# A minibinder against a bacterial lipoic acid-binding regulatory protein

The target was a bacterial lipoic acid-binding regulatory protein, or possibly one domain of it. Its binding site was a surface of strands, bordered by loops and one side of a helix.

Target sequence: MTEKTTPTPRPEKPEIDYPCNWVYKVIGEDIQILKELIVTACAPANVSITHSNSSSGGKYHSLNAVLLVESEEMRLQIYELLKSHPAVKIVL

Starting binder, 87 residues: QEEIEDFEDVIDIIDLTLDNLISDESPYYNPRVPGQIFEFVLTQSREVIEEVIDYLIKYAFDRPFEREPELFDIIISLIEKLREKLQ

The predicted pose of the binder on its target:
């Protein structure tokens, strides 16, 4: 019983086909703390963390957290966990 | 000497955020990002907010509206909201 059993959703939202690889961009000051909180937020799923770029002053960093998300509920739950942490300035 | 460093930190965060917003990992922009930027900027002094407005105006007009017309609209909306708060 998948999307085929329900009416076609309204076109104002893009459709995301799950499961898919998703990238969160997590911006903050302390790379070590950011890596730890990303692993915790994504557990037990495996997450690949890479450094993307840093601000021109070198003080702020963007990390890419890539993992397989299996549903929209999972994607949004991880987003909220990351956003709620005080070490995180912005989550994309 | 109050907040020159605070201004540079604020601009660094905003600049980094905007550069990462145009990533193609999502087929649509995250509507929560403008709110995060707005709340972050409102915690700053009036002088910093005014400098952020100047920065956003420059950012919007230095970047063509080619593939990201929604980003331009987001930036303009942020500018308008910030100017309203300064009144």
């Amino acid at each position: 019983m998948t999307e085929k059993t329900t009416p076609t959703p309204r076109p104002e939202k893009p459709e995301i086909d799950y499961p898919c690889n998703w990238v969160y961009k997590v911006i903050g000051e302390d790379i070590q703390i950011l890596k730890e909180l990303i692993v915790t937020a994504c557990a037990p799923a495996n997450v690949s963390i890479t450094h993307s770029n840093s601000s021109s002053g070198g003080k702020y960093h963007s990390l890419n957290a890539v993992l397989l998300v299996e549903s929209e509920e999972m994607r949004l739950q991880i987003y909220e966990l990351l956003k709620s942490h005080p070490a995180v300035k912005i989550v994309l | 000497q109050e907040e020159i460093e605070d201004f540079e930190d604020v601009i660094d965060i905003i600049d980094l955020t905007l550069d990462n917003l145009i990533s193609d990992e999502s087929p649509y922009y995250n509507p929560r990002v403008p709110g995060q930027i707005f709340e972050f900027v409102l915690t700053q002094s009036r002088e910093v907010i005014e400098e952020v407005i100047d920065y956003l105006i420059k950012y919007a007009f230095d970047r063509p509206f080619e593939r990201e017309p929604e980003l331009f609209d987001i930036i303009i909306s942020l500018i308008e909201k910030l100017r309203e708060k300064l009144q």

All structures were models, and every effect on binding was calculated rather than measured.

In the starting model, the binder's helix 1 ran from the target's Lys59 and Tyr60 across the strands to Lys25, while helix 2 met the target's Tyr79, Ile90 and Leu92. Each mutant was made from, and compared with, the best design so far, called the template.

## Helix 1 along the strands

The first mutant changed the binder's Leu16 to Gly, and predicted affinity stayed about level. The leucine had rested against the target's Ile27, Asn53, Ser54, Tyr60, His61 and Ser62, whereas glycine, lacking a side chain, held no lasting contact. The binder shifted, and its Asp6 replaced its Asp9 in a salt bridge with the target's Lys59. This rearrangement may have offset the lost packing. The starting design remained the template.

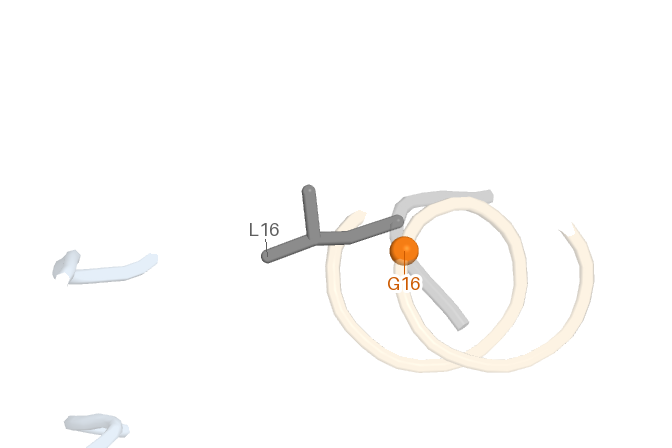
Leu16 to Gly, with the old binder laid onto the new pose and no target residue near enough to draw; close-ups show old side chains in gray, new ones in orange and target residues in blue. In every panel, a dashed line is a polar contact in that particular model; the discussion ignores those that don't recur across predictions.

Changing Asp9 to Thr had a negative predicted effect. The aspartate had lain against the target's Lys59 and Tyr60 and formed a salt bridge with the lysine. Neutral threonine cannot supply that charge pairing, which may explain why the mutant could not be docked reliably.

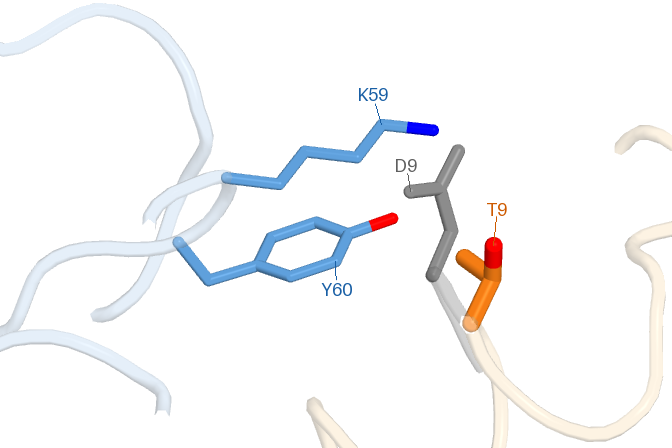
Asp9 to Thr, with the target's Lys59 and Tyr60.

With Asp12 changed to Arg, predicted affinity fell. The short acid had sat against the target's Ser55 and Tyr60. A long, positive side chain might crowd that loop or repel the target's Lys59, but the mutant's placement was too uncertain to tell.

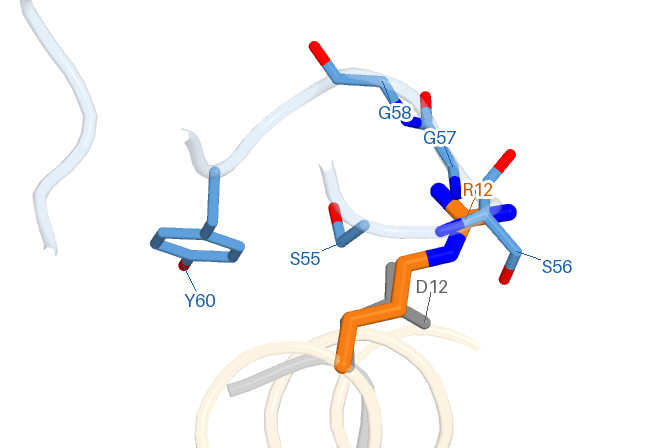
Asp12 to Arg, laid onto the earlier design's pose, with the target's Ser55, Ser56, Gly57, Gly58 and Tyr60.

Leu21 to Val made no appreciable predicted difference and was not kept. The leucine had only grazed the target's Leu92. The shorter valine lost that touch and the binder moved, suggesting that the contact had contributed little.

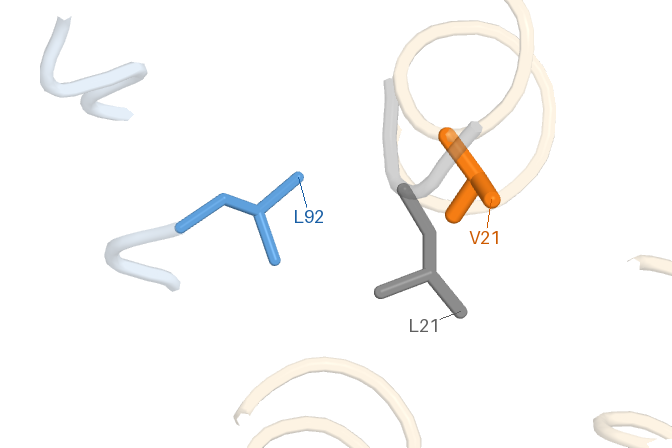
Leu21 to Val, with the target's Leu92.

The mutant carrying Leu16 to Thr scored below the template. No dependable model of the complex emerged. Threonine is polar and branches close to the backbone, so it may have fitted poorly where leucine had reached the target's Ile27 and Tyr60.

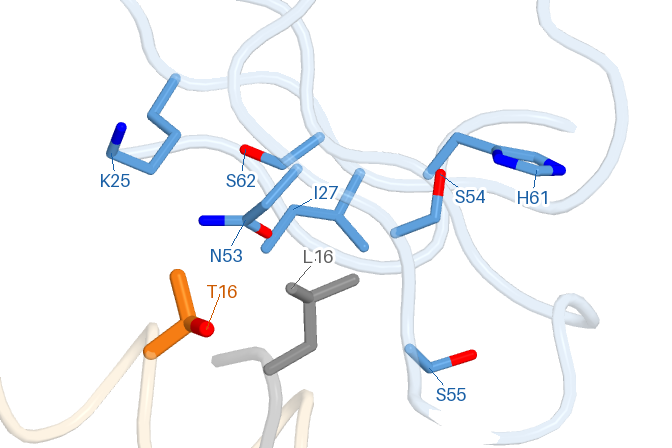
Leu16 to Thr, with target residues including Ile27, Asn53 and Ser62.

Leu16 to Phe brought a predicted loss, again without a trustworthy placement. Phenylalanine is hydrophobic like leucine, but its rigid ring may have been too bulky for the space beside the target's Tyr60.

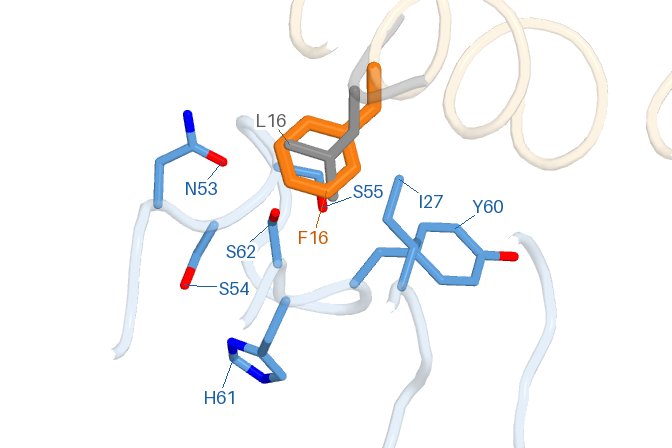
Leu16 to Phe, with target residues including Ile27, Tyr60 and His61.

Substituting Ile13 to Gln lowered predicted affinity. Isoleucine had leaned on the target's Tyr60 and Lys89, whose ring and long carbon chain offer nonpolar surface. A polar amide probably suited them less well, although the mutant's binding mode was unresolved.

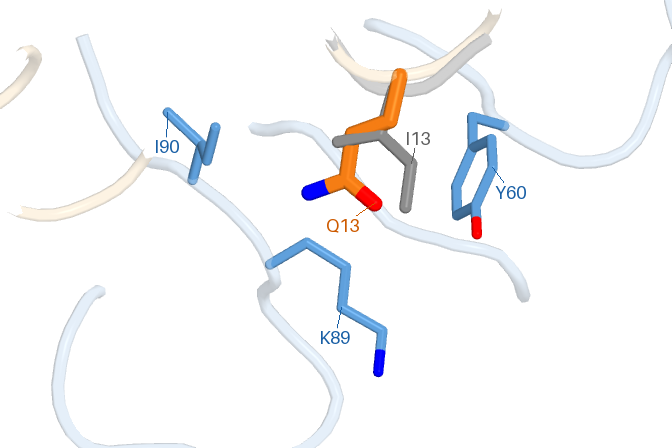
Ile13 to Gln, with the target's Tyr60, Lys89 and Ile90.

For Leu16 to Met, the predicted effect was negative, and the binder found no convincing position. Methionine is nonpolar and close to leucine in size, but unbranched and more flexible. Hydrophobicity alone did not seem sufficient against the target's strands.

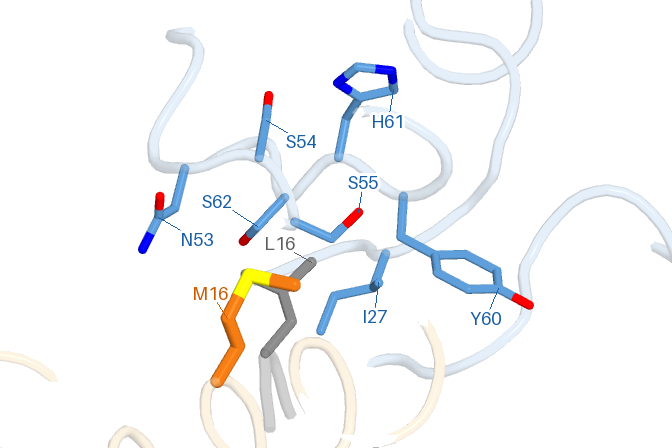
Leu16 to Met, with target residues including Ile27, Tyr60 and Ser62.

## Helix 2 and the loop before it

Changing Pro31 to Glu gave a predicted gain. Neither residue, near the start of helix 2, kept any regular contact with the target. The binder did shift, and its Leu21 settled against the target's Leu92. Removing proline's backbone constraint may have let the helices sit differently, but the contacts offered no direct explanation. This mutant became the template.

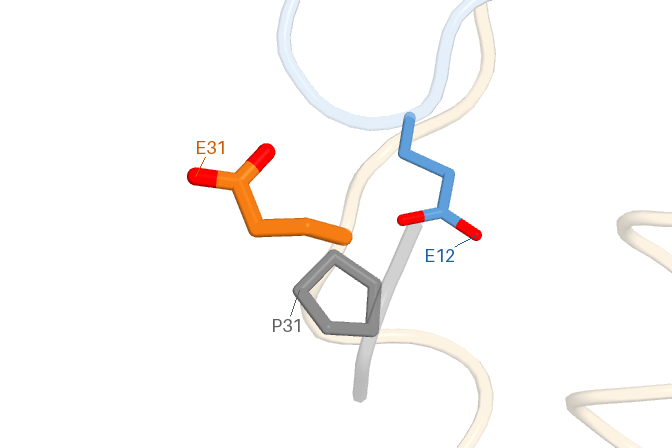
Pro31 to Glu, with the target's Glu12.

Predicted affinity dropped when the binder's Glu25 was changed to Gln. In the template, this loop glutamate had formed a salt bridge with the target's Lys25 and a hydrogen bond with its Asn64. Glutamine, similar in shape but uncharged, kept neither. The binder moved, also separating its Leu21 from the target's Leu92 and its Arg32 from the target's Glu80. The charge probably helped hold this particular arrangement.

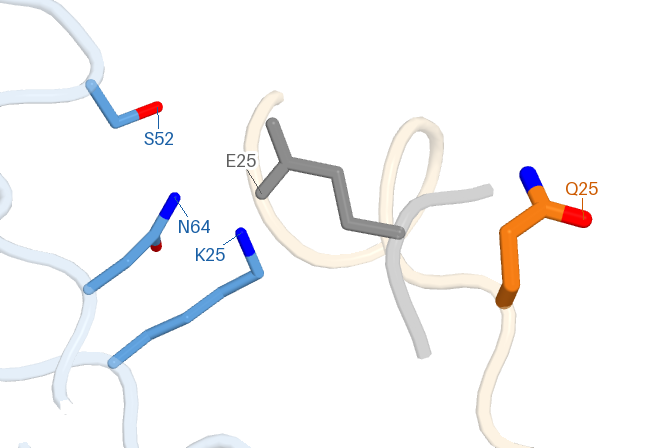
The binder's Glu25 to Gln, with the target's Lys25, Ser52 and Asn64.

## Helix 1 and the outlying helix 4

The Leu16 to Ile mutant scored below the template. Isoleucine touched the same target residues as leucine, including Ile27, Tyr60 and Ser62. Elsewhere, the binder's Asp12 gained hydrogen bonds to the target's Ser55 and Ser56, while its Gln36 left the target's Lys83. These changes did not clearly account for the loss. Branching nearer the backbone may have worsened the fit despite the unchanged neighbors.

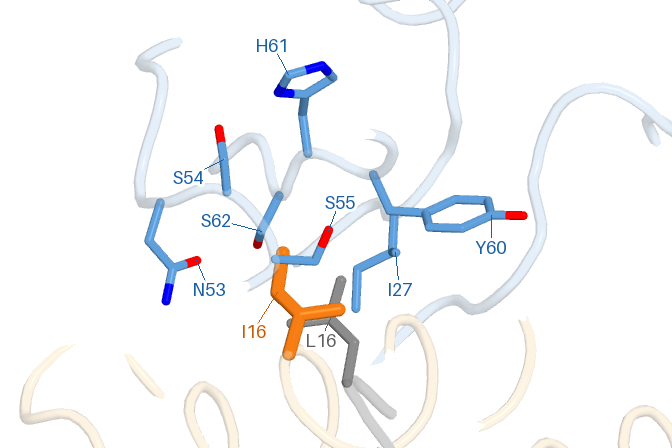
Leu16 to Ile, with target residues including Ile27, Tyr60 and Ser62.

Ile22 to Asp left predicted affinity essentially unchanged and was set aside. Neither side chain engaged the target persistently, which probably explained the tolerance for a charge at this helix 1 position. The binder's Arg32 and Gln36 lost contact with the target's Glu80 and Lys83, respectively, at no evident cost.

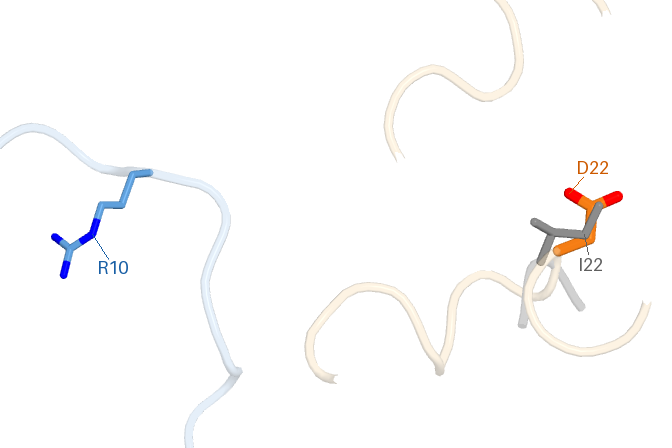
The binder's Ile22 to Asp, with the target's Arg10.

In helix 4, Glu70 to Lys produced a predicted loss. The glutamate had brushed the target's Pro9 and Arg10, and lysine did not stay in contact. Reversing the charge near an arginine may have been unfavorable, though so faint a contact was weak evidence. A new hydrogen bond from the binder's Asp9 to the target's Tyr60 did not rescue the mutant.

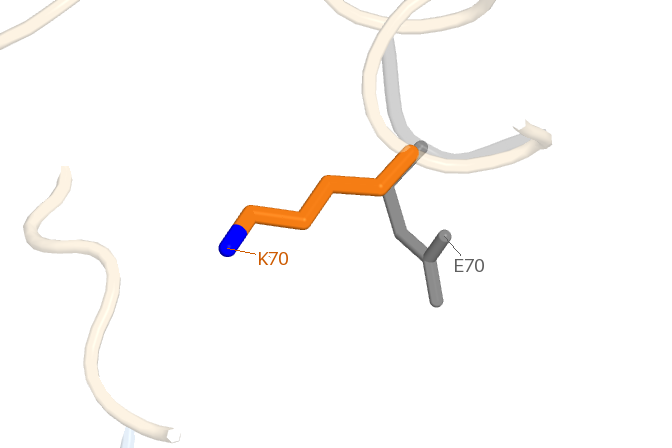
Glu70 to Lys, with the old binder laid onto the new pose and no target residue within drawing range.

Back in helix 1, the predicted effect of Asp9 to Ser was negative. Serine still touched the target's Tyr60 but offered Lys59 a hydrogen bond in place of the salt bridge. The binder's Glu5 paired with that lysine instead, while coming close to the like-charged Glu29 of the target. The binder's Ile13 and Leu21 also lost packing. Together with the threonine result, this suggested that position 9 benefited from a negative charge.

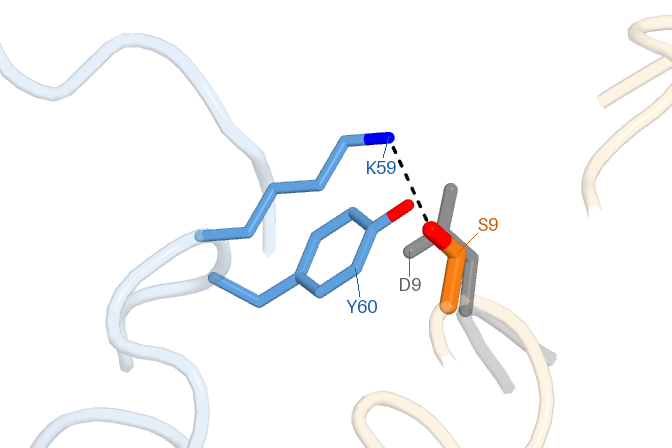
Asp9 to Ser, with the target's Lys59 and Tyr60.

Leu16 to Arg reduced predicted affinity. Arginine lay against the target's Asn53 and hydrogen-bonded to the backbone of Ser54, giving up leucine's contacts with Ile27 and Tyr60. The binder shifted, and its Ile13 left the target's Lys89. As in the glycine mutant, the binder's Asp6 took over the salt bridge to Lys59, but here a long, charged side chain also had to be accommodated. The site seemed to tolerate a vacancy better than a mismatched occupant.

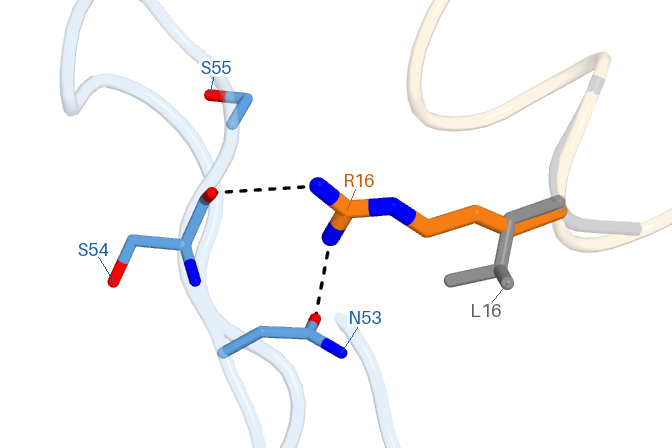
Leu16 to Arg, with the old binder laid onto the new pose and the target's Asn53, Ser54 and Ser55.

The Asp73 to Asn mutant scored about even with the template and was not adopted. Neither residue at this helix 4 position made sustained contact with the target, so removing the charge probably disturbed little.

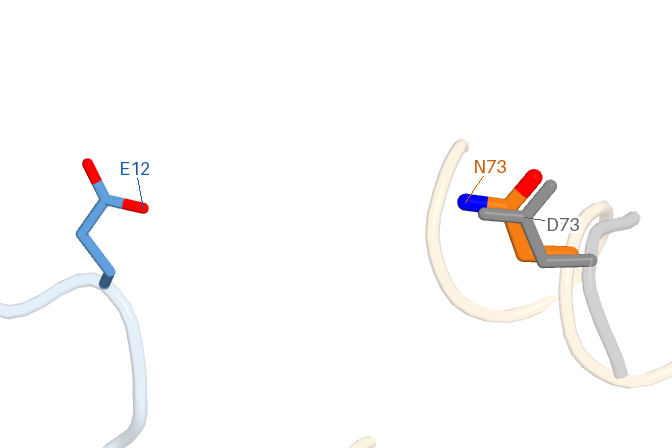
Asp73 to Asn, with the target's Glu12.

Changing Asn20 to Ala, in helix 1, produced a large predicted gain, and this mutant became the template. Asparagine had hydrogen-bonded to the target's Lys25, Asn53 and Ser62, whereas alanine simply rested against Lys25. The binder repositioned, bringing its Thr17 against the target's Leu92 and forming hydrogen bonds from its Asp9 to Tyr60 and its Asp19 to Asn53. Its Leu21 contact and the salt bridges of its Glu25 and Arg32 were lost.

Polar groups give up bonds to water when buried, so asparagine's hydrogen bonds may have brought little net benefit. Alanine, which is small and favors helices, probably allowed a better overall fit.

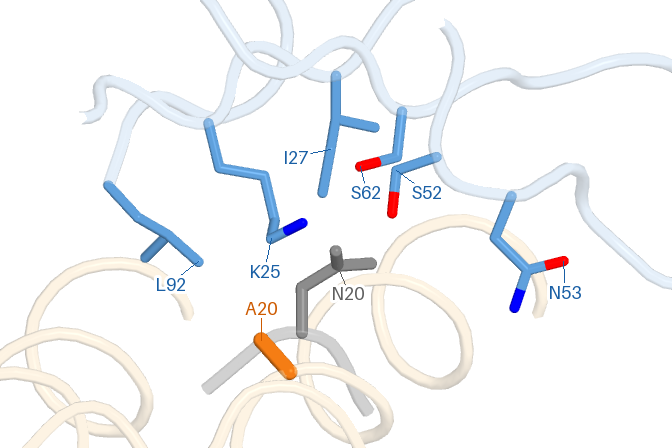
Asn20 to Ala, with target residues including Lys25, Asn53, Ser62 and Leu92.

## The interface as a whole

The best design carried Pro31 to Glu and Asn20 to Ala. It scored far above the start, and its interface was modelled with confidence.

Final binder: QEEIEDFEDVIDIIDLTLDALISDESPYYNERVPGQIFEFVLTQSREVIEEVIDYLIKYAFDRPFEREPELFDIIISLIEKLREKLQ

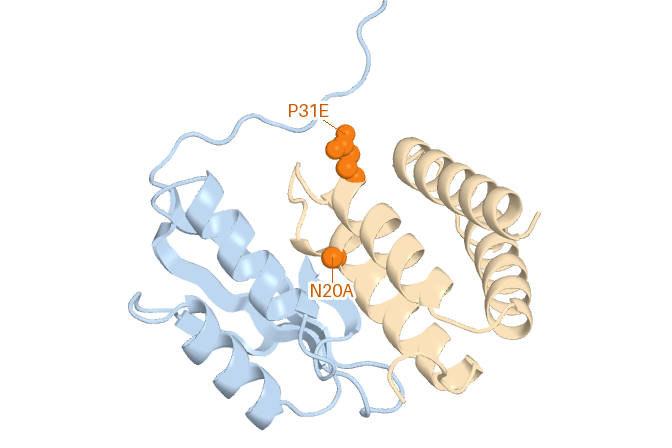
The final complex, with the target in pale blue, the binder in pale orange and the side chains that differ from the start as orange spheres.

In the final model, the binder's Asp24 paired with the target's Lys25, and its Tyr28 nestled against the target's Pro14, Ile16 and Trp22. In helix 2, Tyr29, Arg32, Val33, Gln36 and Phe40 covered the patch around the target's Tyr79, Ile90 and Leu92, while Glu39 paired with its Lys83. None of these binder positions was varied, so their individual importance remained untested.

The predictions favored a binder anchored through helix 1: an acid at position 9 for the target's Lys59, aspartate over arginine at 12, a nonpolar side chain at 13 against Tyr60 and Lys89, leucine at 16 beside Ile27, and a small alanine at 20 against Lys25. Away from steady contact, they preferred glutamate to proline at 31 and were indifferent to the substitutions tried at 21, 22 and 73. They argued against neutralizing Asp9, making position 13 polar, placing positive charge at 12 or 70, and swapping Leu16 for any residue tried except glycine, which merely broke even. Neutralizing Glu25 was also disfavored, though only tested while it still paired with the target's Lys25.